Mutating an antibody Fv against a RelE/StbE family toxin

The target is a bacterial mRNA interferase toxin of the RelE/StbE family, from a type II toxin-antitoxin system: MEMLQLIDRKAQDILADPYRFKPLRKPLQNKRRVHVGGSFVLIYEINEKEKIVTLVDFDHHDNIYQI

The starting binder is an antibody Fv: VH: QVQLQESGPGLVKPSETLSLTCTVSGGSIRGGFNSRGWIRQPPGKGLEWIGSIYNSVSTHYNPSLKSRVTISVDTSKNQFSLKMNSMTAADTAVYYCARETFLMSLGGLGGYSSYFDYWGQGTLVTVSS VL: QSALTQPPSVSGAPGQRVAISCTGSSAKLKPGTVVHWYQQLPRTAPKLLIYGNSTRASGVPDRFSGSQSGTSASLVITGLQPEDEADYFCQSYSRSTYLSVFGTGTKVTVL

Co-folded model of the target and the binder:
């Protein structure tokens, strides 16, 4: 399955409840993470004032959780 | 700040292949959730999206151009490229590279969309004998 | 949405209000369409102006505003200034086809 198709499916879950998935640790707690396709992670950020979710990062979990 | 700069020939002969490169500075082409796109504008006319590349390998192209367009990324040089085969006079245009960013709107029906938040200055490509 | 239609031109005197519409090929936007706007000053590259229907890009004056009514999108310029003379384009993205499309463009003339 193409990567954008996987992201689109997960994006529908985010739209249904943007607060459903875990926030990142401080000081990044304004961003949230969700697994996509088993080994990838999508990072997103909610702007409540503007009612927008921005897709901030997407990569293999080994690349996102590293120091 | 992120900057993009197109480079390549300003003149291409009919039937030849256009090859353009976009160099990214002030940020990495690697990482983040960004797509890289090419847009063109014939003189005095509107903007036409050519295509975008996501995750360095996934590409989507304007259906009218798909058969002759290739977009690729070279992360080691912080660059992405456009190749367009079989150029004709109708392909004369200013060519822009741009960074594409995705968002979802939560208001009303909610929407998933993308927009181009940083643009290069553009490079004129003239197709002439 | 495979096409976005805008008026070819609008004009206003300094200080006046102008509005630019962005609609689909059948005069209506598909439900849920998110519209973005770009300003292109003469002989320059387009610059992001409004994204997500109504959010101003960094550095954009508050006299520029965007909205979406469900059937059309609108860019409004109040307090029109000579430097606002430019081409304005709307743009959207189709989730089902992964295609981006730009509007036909509107030339704003300041009288």
């Amino acid at each position: 399955m193409e990567m954008l198709q996987l992201i689109d499916r997960k994006a529908q879950d985010i739209l249904a409840d943007p607060y459903r998935f875990k926030p990142l640790r401080k000081p990044l707690q304004n961003k949230r993470r969700v697994h996509v396709g088993g080994s990838f992670v999508l990072i997103y950020e909610i702007n409540e004032k503007e009612k927008i979710v921005t897709l901030v990062d997407f990569d293999h979990h080994d690349n996102i959780y590293q120091i | 700040q992120v900057q993009l700069q197109e480079s390549g020939p300003g003149l291409v002969k009919p039937s030849e292949t256009l090859s353009l490169t976009c160099t990214v500075s002030g940020g990495s082409i690697r990482g983040g959730f960004n797509s890289r796109g090419w847009i063109r504008q014939p003189p005095g006319k509107g903007l036409e999206w050519i295509g975008s590349i996501y995750n360095s390998v996934s590409t989507h192209y304007n259906p009218s151009l798909k058969s002759r367009v290739t977009i690729s990324v070279d992360t080691s040089k912080n660059q992405f490229s456009l190749k367009m085969n079989s150029m004709t006079a109708a392909d004369t245009a200013v060519y822009y590279c741009a960074r594409e960013t995705f968002l979802m709107s939560l208001g009303g029906l909610g929407g998933y969309s993308s927009y181009f938040d940083y643009w290069g200055q553009g490079t004129l490509v003239t197709v002439s004998s | 949405q495979s096409a976005l239609t805008q008026p070819p031109s609008v004009s206003g005197a300094p200080g006046q209000r102008v509005a630019i519409s962005c609609t689909g090929s059948s005069a209506k936007l598909k439900p849920g369409t998110v519209v973005h706007w770009y300003q292109q000053l003469p002989r320059t590259a387009p610059k992001l102006l409004i994204y997500g229907n109504s959010t101003r890009a960094s550095g954009v004056p508050d006299r520029f505003s965007g909205s979406q009514s469900g059937t059309s999108a609108s860019l409004v310029i109040t307090g029109l200034q000579p430097e606002d003379e430019a081409d304005y384009f709307c743009q959207s993205y189709s989730r089902s086809t992964y295609l981006s499309v730009f509007g036909t463009g509107t030339k704003v003339t300041v009288l």

The site combines a helical face of the target, from M3 to L15, with a strand running from K51 to D59. In CDR-H3, heavy-chain F102, M104 and L106 make backbone hydrogen bonds to target L55, V53 and K51, respectively, while their side chains cover a largely hydrophobic surface. Heavy-chain F33 continues the pairing at target V56, CDR-H2 meets the start of the helix, and the light chain reaches target D8 and E50.

Numbering is sequential along each chain and follows no antibody scheme. All the complexes are models, and the binding outcomes are predicted from them rather than measured.

The first variant makes the heavy-chain mutation L103I in CDR-H3, where leucine only grazes target V53 and T54. Predicted affinity is higher, and this becomes the current lead. The isoleucine packs against target I52 and T54, and its beta-branched shape probably suits a segment that pairs with a strand.

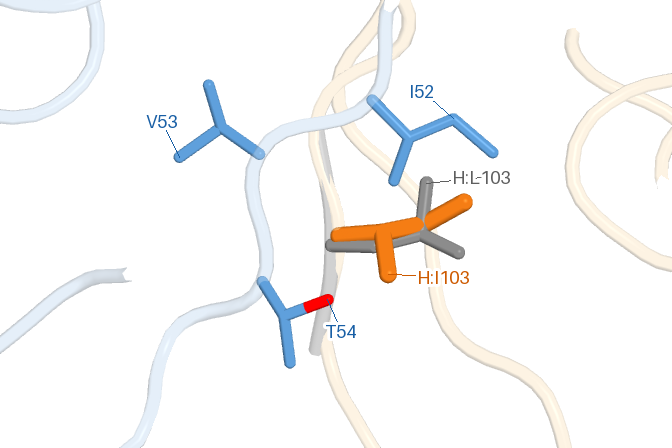
Heavy-chain L103I, with the old side chain in gray, the new one in orange and target I52, V53 and T54 in blue. These views use one predicted model apiece and draw its polar contacts as dashes; only those that persist from model to model count as bonds in the text.

Light-chain T55L replaces a CDR-L2 threonine that rests against target E50 and hydrogen bonds to it. The mutation is predicted to be harmful and is dropped. Leucine contacts target E50 and I52 without the hydrogen bond, while heavy-chain I103 loses its contact with I52. The longer side chain may be crowding a surface that CDR-H3 already covers.

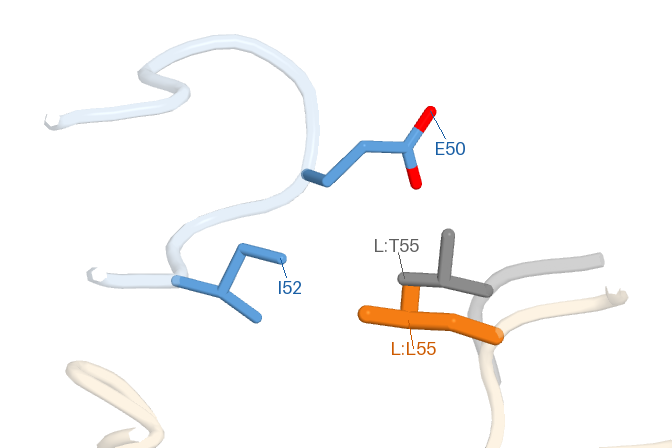
Light-chain T55L beside target E50 and I52.

Heavy-chain F33L, S58R and F102V come together with light-chain Y51F. In the current lead, F33 touches target I7, L55, D57 and F58, S58 hydrogen bonds to target E2, F102 lies on target L55, and Y51 skims target I52. Predicted affinity is far lower, so the lead stands. The model cannot place this binder reliably, which leaves no contacts from which to assign blame.

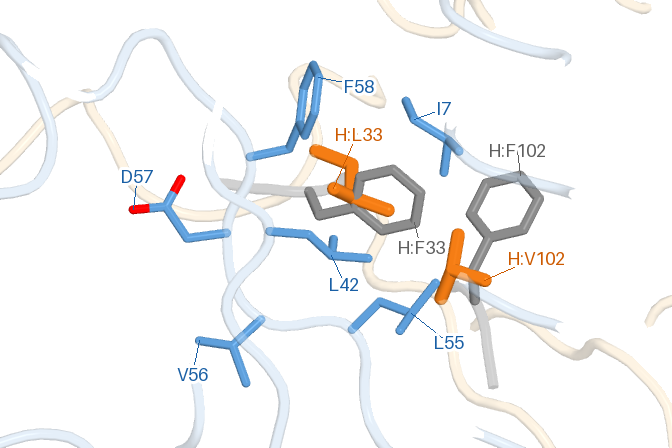
Heavy-chain F33L and F102V with target I7, L42 and L55 to F58.

Heavy-chain F102Y and Y112N alter two CDR-H3 aromatics that both lean on target L55. The pair is predicted to be harmful and is not kept. Y102 preserves the packing and backbone bond, whereas N112 leaves target L55 and hydrogen bonds to target D8. A polar contact may be poor compensation for nonpolar cover here, though the added hydroxyl at 102 could also matter.

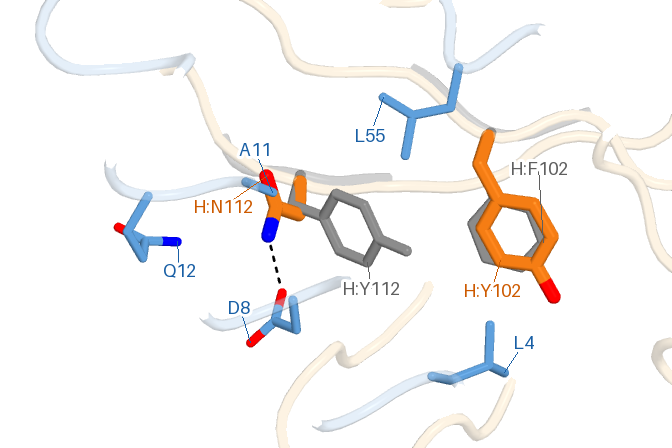
Heavy-chain F102Y and Y112N near target L4, D8, A11, Q12 and L55.

Light-chain Y51F, now alone, removes the hydroxyl from a framework tyrosine at the fringe of target I52. It is predicted to be harmless but brings no gain, and the lead keeps tyrosine. Phenylalanine settles against I52, and the hydroxyl appears to contribute little.

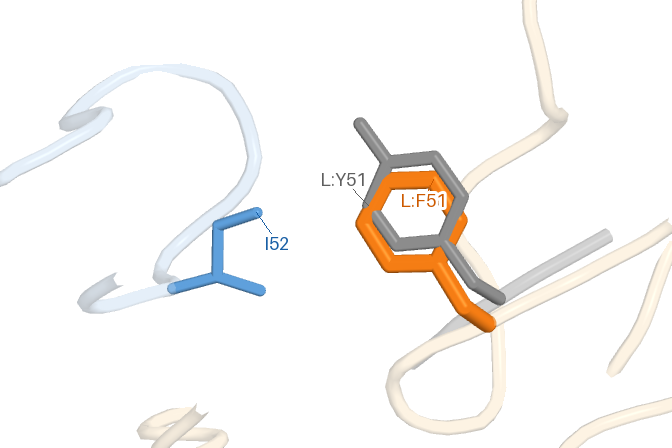
Light-chain Y51F next to target I52.

Another variant combines heavy-chain N55I, L106P and Y112K with light-chain Y51W. L106 contacts target L15, P18, K51 and V53, and Y112 contacts target L55, while N55 and Y51 only brush target M3 and I52, respectively. Predicted affinity is much lower, and the set is discarded. Heavy-chain I55 finds no stable partner, K112 forms a salt bridge with target D8, and light-chain W51 lies against target I52. Heavy-chain P106 retains only packing with target K51, and light-chain T55 lets go of target E50. Proline is a plausible culprit, since it lacks an amide hydrogen and the backbone bond to K51 disappears, but it is not tested alone.

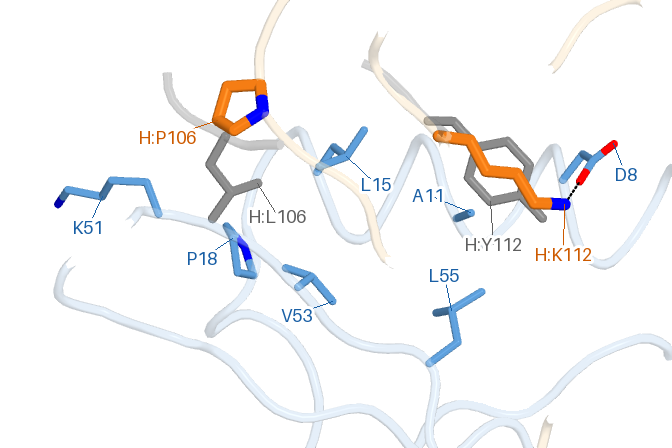
Heavy-chain L106P and Y112K with target residues including D8, L15, P18, K51 and L55.

Heavy-chain M104F is paired with Y112V. The methionine sits among target A11, I14, L15 and V53, and the tyrosine on target L55. Predicted affinity is about the same, so neither is carried forward. F104 keeps the methionine's contacts and adds target L55, while V112 holds L55 and gains packing and a backbone hydrogen bond with target D8. Both positions seem to accept other hydrophobic shapes, unless opposing effects cancel.

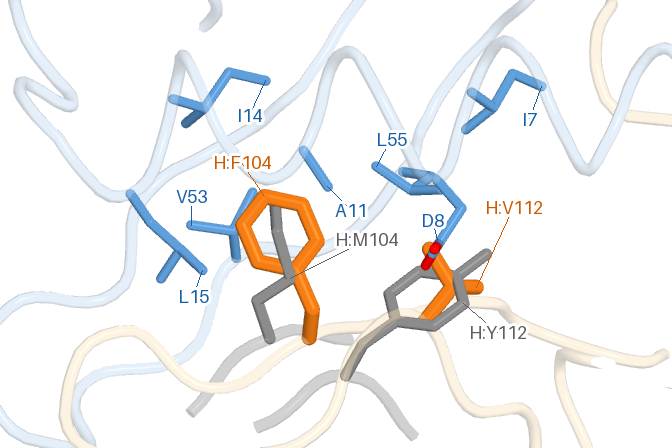
Heavy-chain M104F and Y112V among target D8, A11, I14, L15, V53 and L55.

In CDR-H2, heavy-chain S58P replaces the serine that hydrogen bonds to target E2. The change is predicted to be harmless, and the lead stays as it is. Proline only just reaches target M1, and heavy-chain H60 also loses its bond to E2. New contacts from heavy-chain S56 to target F40 and D59, and from heavy-chain V57 to target L4, may make up the difference.

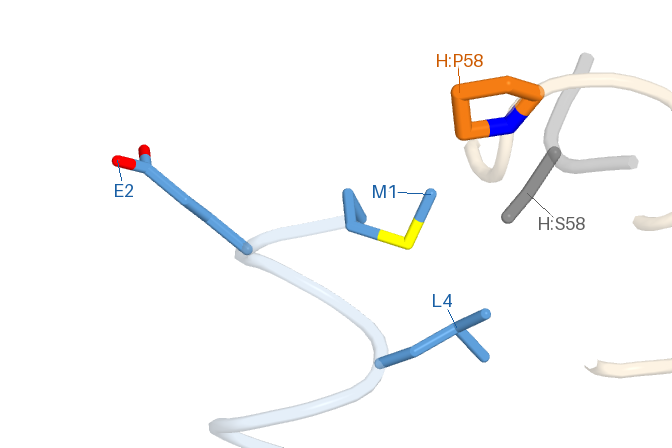
Heavy-chain S58P near target M1, E2 and L4.

Heavy-chain N55E and F102N change a residue at the edge of target M3 and one that packs and pairs with target L55. Predicted affinity hardly moves, and the pair is not adopted. E55 makes no lasting contact, while N102 keeps both interactions with target L55. This suggests that the backbone at heavy-chain 102 matters more than the ring.

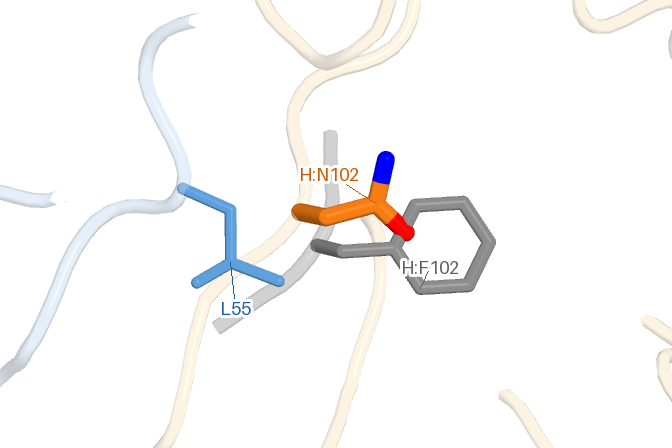
Heavy-chain F102N against target L55.

Next come heavy-chain F33L, L106H and Y112D with light-chain G52V. F33 covers the patch around target I7 and F58, L106 the one around target L15 and P18, Y112 touches target L55, and G52 scarcely meets target I52. The combination is predicted to be very harmful and is dropped. No dependable bound arrangement emerges, so it is only a guess that histidine and aspartate fit their hydrophobic surroundings badly.

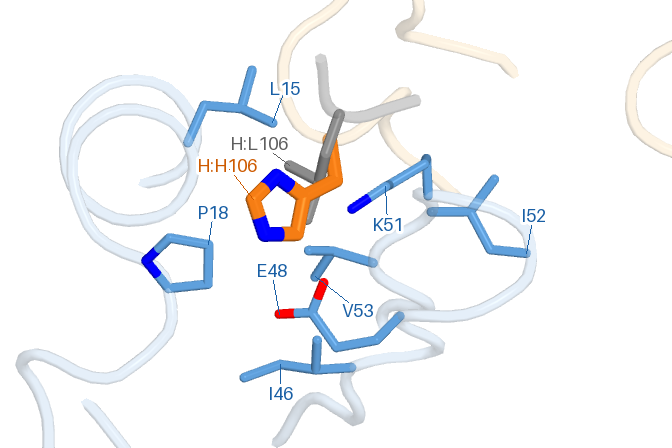
Heavy-chain L106H with target residues including L15, P18, K51 and V53.

Heavy-chain F33N and S105F remove the ring lying on target I7, L55, D57 and F58 and add one where serine grazes target L15 and K51. Predicted affinity is lower, and the lead is retained. N33 keeps the backbone bond to target V56 but packs only against target L55. F105 reaches target I52, while heavy-chain I103 loses target T54. Either an amide on a greasy patch or extra bulk beside the strand could be responsible.

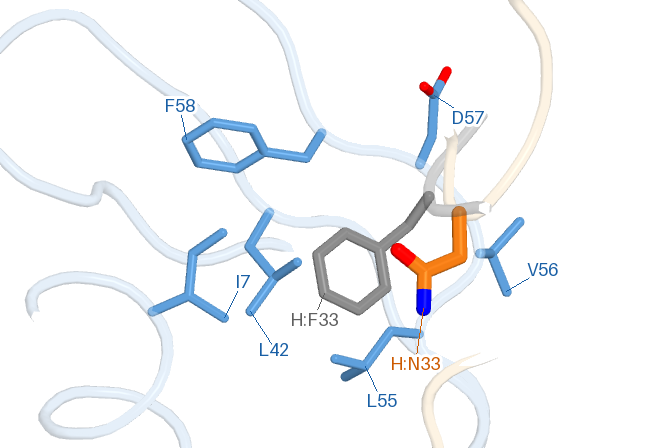
Heavy-chain F33N facing target I7, L42 and L55 to F58.

Heavy-chain F102D, S105T and L106S are combined with light-chain R95N. F102 and L106 pair with target L55 and K51, L106 also covers target L15, P18 and V53, S105 makes only glancing contacts, and R95 forms a salt bridge with target D8. For this variant predicted affinity is far lower, and nothing is kept. The binder shifts on the target. Heavy-chain D102 still holds target L55 and T105 gains a backbone hydrogen bond with target Q12, but S106 loses its pairing and nearly all its packing, and light-chain N95 disengages. Losing a hydrophobic anchor together with a salt bridge is a likely explanation.

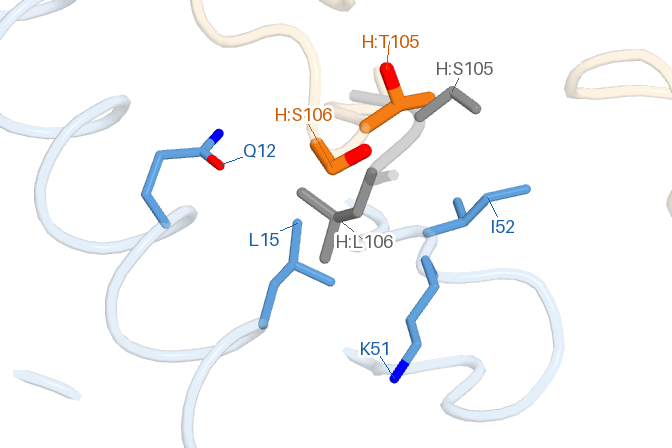
Heavy-chain L106S and S105T near target Q12, L15, K51 and I52, with the old binder laid onto the new pose.

Light-chain Y98E replaces a CDR-L3 tyrosine that rests on target L4. It is predicted to be harmful, so the tyrosine stays. Glutamate hardly reaches L4, and the bond from heavy-chain H60 to target E2 is lost. A carboxylate is probably a poor cover for leucine, especially near the acidic target residues E2 and D8.

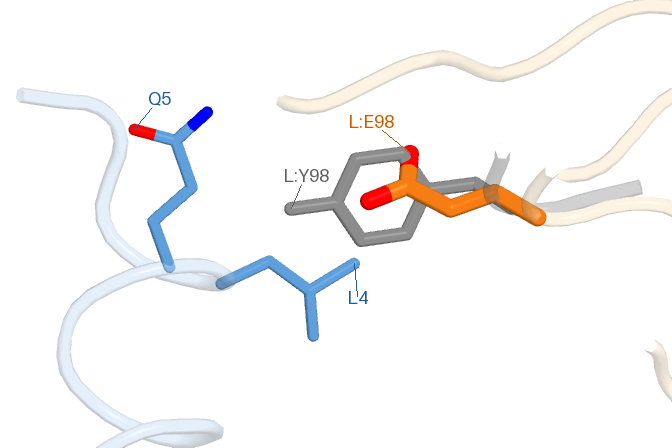
Light-chain Y98E beside target L4 and Q5.

Heavy-chain M104I and light-chain T55V change the methionine among target A11, I14, L15 and V53 and the threonine bonded to target E50. Predicted affinity is far higher, and both mutations enter the current lead. I104 keeps the same neighbors and the backbone bond to target V53. Light-chain V55 gives up the hydrogen bond and packs against target E50 and I52, but unlike leucine it does so without displacing heavy-chain I103. Isoleucine may steady the strand pairing while valine adds compact nonpolar contact, although the modest contact changes do not explain the size of the gain or how it is shared.

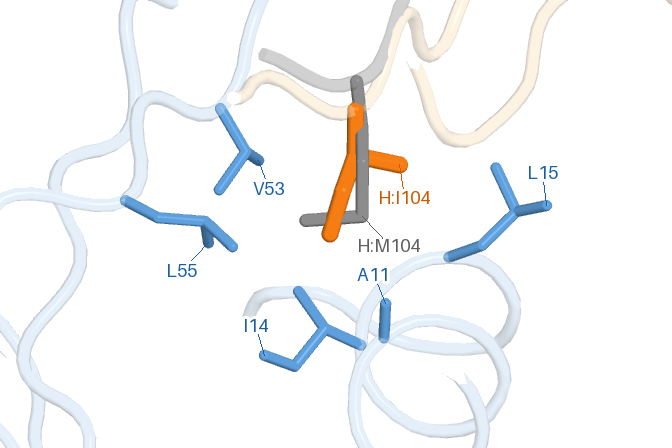
Heavy-chain M104I among target A11, I14, L15, V53 and L55.

On this lead come heavy-chain F33A, Y54F, G107D and Y112L. F33 contacts target I7 and L55 to F58, Y54 touches target M3 and F58, G107 brushes target K51, and Y112 lies on target D8, A11 and L55. Together they are predicted to be helpful, and the variant becomes the current lead. A33 keeps only target L55 and D57, but F54 adds target L4 and I7, and L112 covers target I7, D8 and A11. D107 remains marginal, and heavy-chain G32 now pairs with the backbone of target F58. The new phenylalanine and leucine may take over the covering of I7 from the missing ring, though no single mutation can be credited.

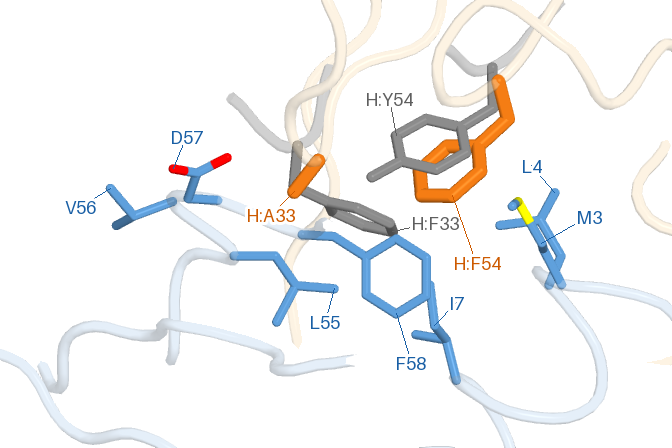
Heavy-chain F33A and Y54F with target M3, L4, I7 and L55 to F58.

Heavy-chain G32S adds a side chain to the glycine paired with target F58. Predicted affinity is essentially unchanged, and glycine is retained. Serine makes only slight contact, but heavy-chain G31 takes over the bond to F58 and heavy-chain A33 pairs with target V56. The loop seems able to redistribute its backbone bonds at little cost.

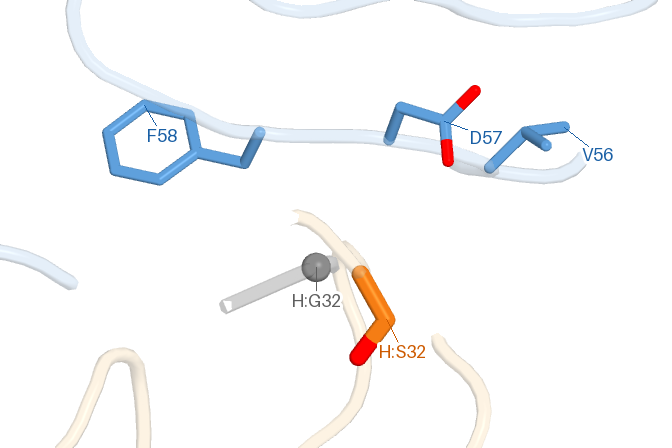
Heavy-chain G32S alongside target V56, D57 and F58.

The best design overall carries heavy-chain F33A, Y54F, L103I, M104I, G107D and Y112L with light-chain T55V. Its predicted affinity is far higher than that of the starting Fv, and its interface is modeled with confidence.

Its sequence is: VH: QVQLQESGPGLVKPSETLSLTCTVSGGSIRGGANSRGWIRQPPGKGLEWIGSIFNSVSTHYNPSLKSRVTISVDTSKNQFSLKMNSMTAADTAVYYCARETFIISLDGLGGLSSYFDYWGQGTLVTVSS VL: QSALTQPPSVSGAPGQRVAISCTGSSAKLKPGTVVHWYQQLPRTAPKLLIYGNSVRASGVPDRFSGSQSGTSASLVITGLQPEDEADYFCQSYSRSTYLSVFGTGTKVTVL

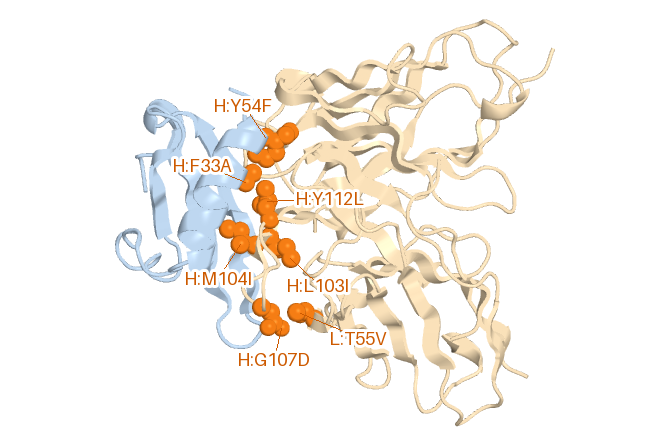
The final complex, with the target in pale blue, the binder in pale orange and the side chains that differ from the start as orange spheres.

The predictions favor a binder that pairs its backbone with the target strand and covers the adjoining helix with nonpolar side chains. Heavy-chain 102, 104 and 106 supply the pairing to target L55, V53 and K51, and CDR-H1 extends it to target F58. The preferred CDR-H3 has isoleucine at 103, the only gain shown by a single mutation, along with isoleucine at 104 and leucine at 106 and 112. Heavy-chain 102 appears less particular about its side chain.

Around this core, the models favor phenylalanine at heavy-chain 54 over target M3, L4 and I7, a setting in which alanine suffices at heavy-chain 33. On the light chain they favor a compact valine at 55 and tyrosine at 98, with arginine retained at 95 opposite target D8. They argue directly against leucine at light-chain 55 and glutamate at light-chain 98. Proline or polar residues at heavy-chain 106, and asparagine or charged residues at heavy-chain 112, also look best avoided, although that evidence comes entirely from combined mutations.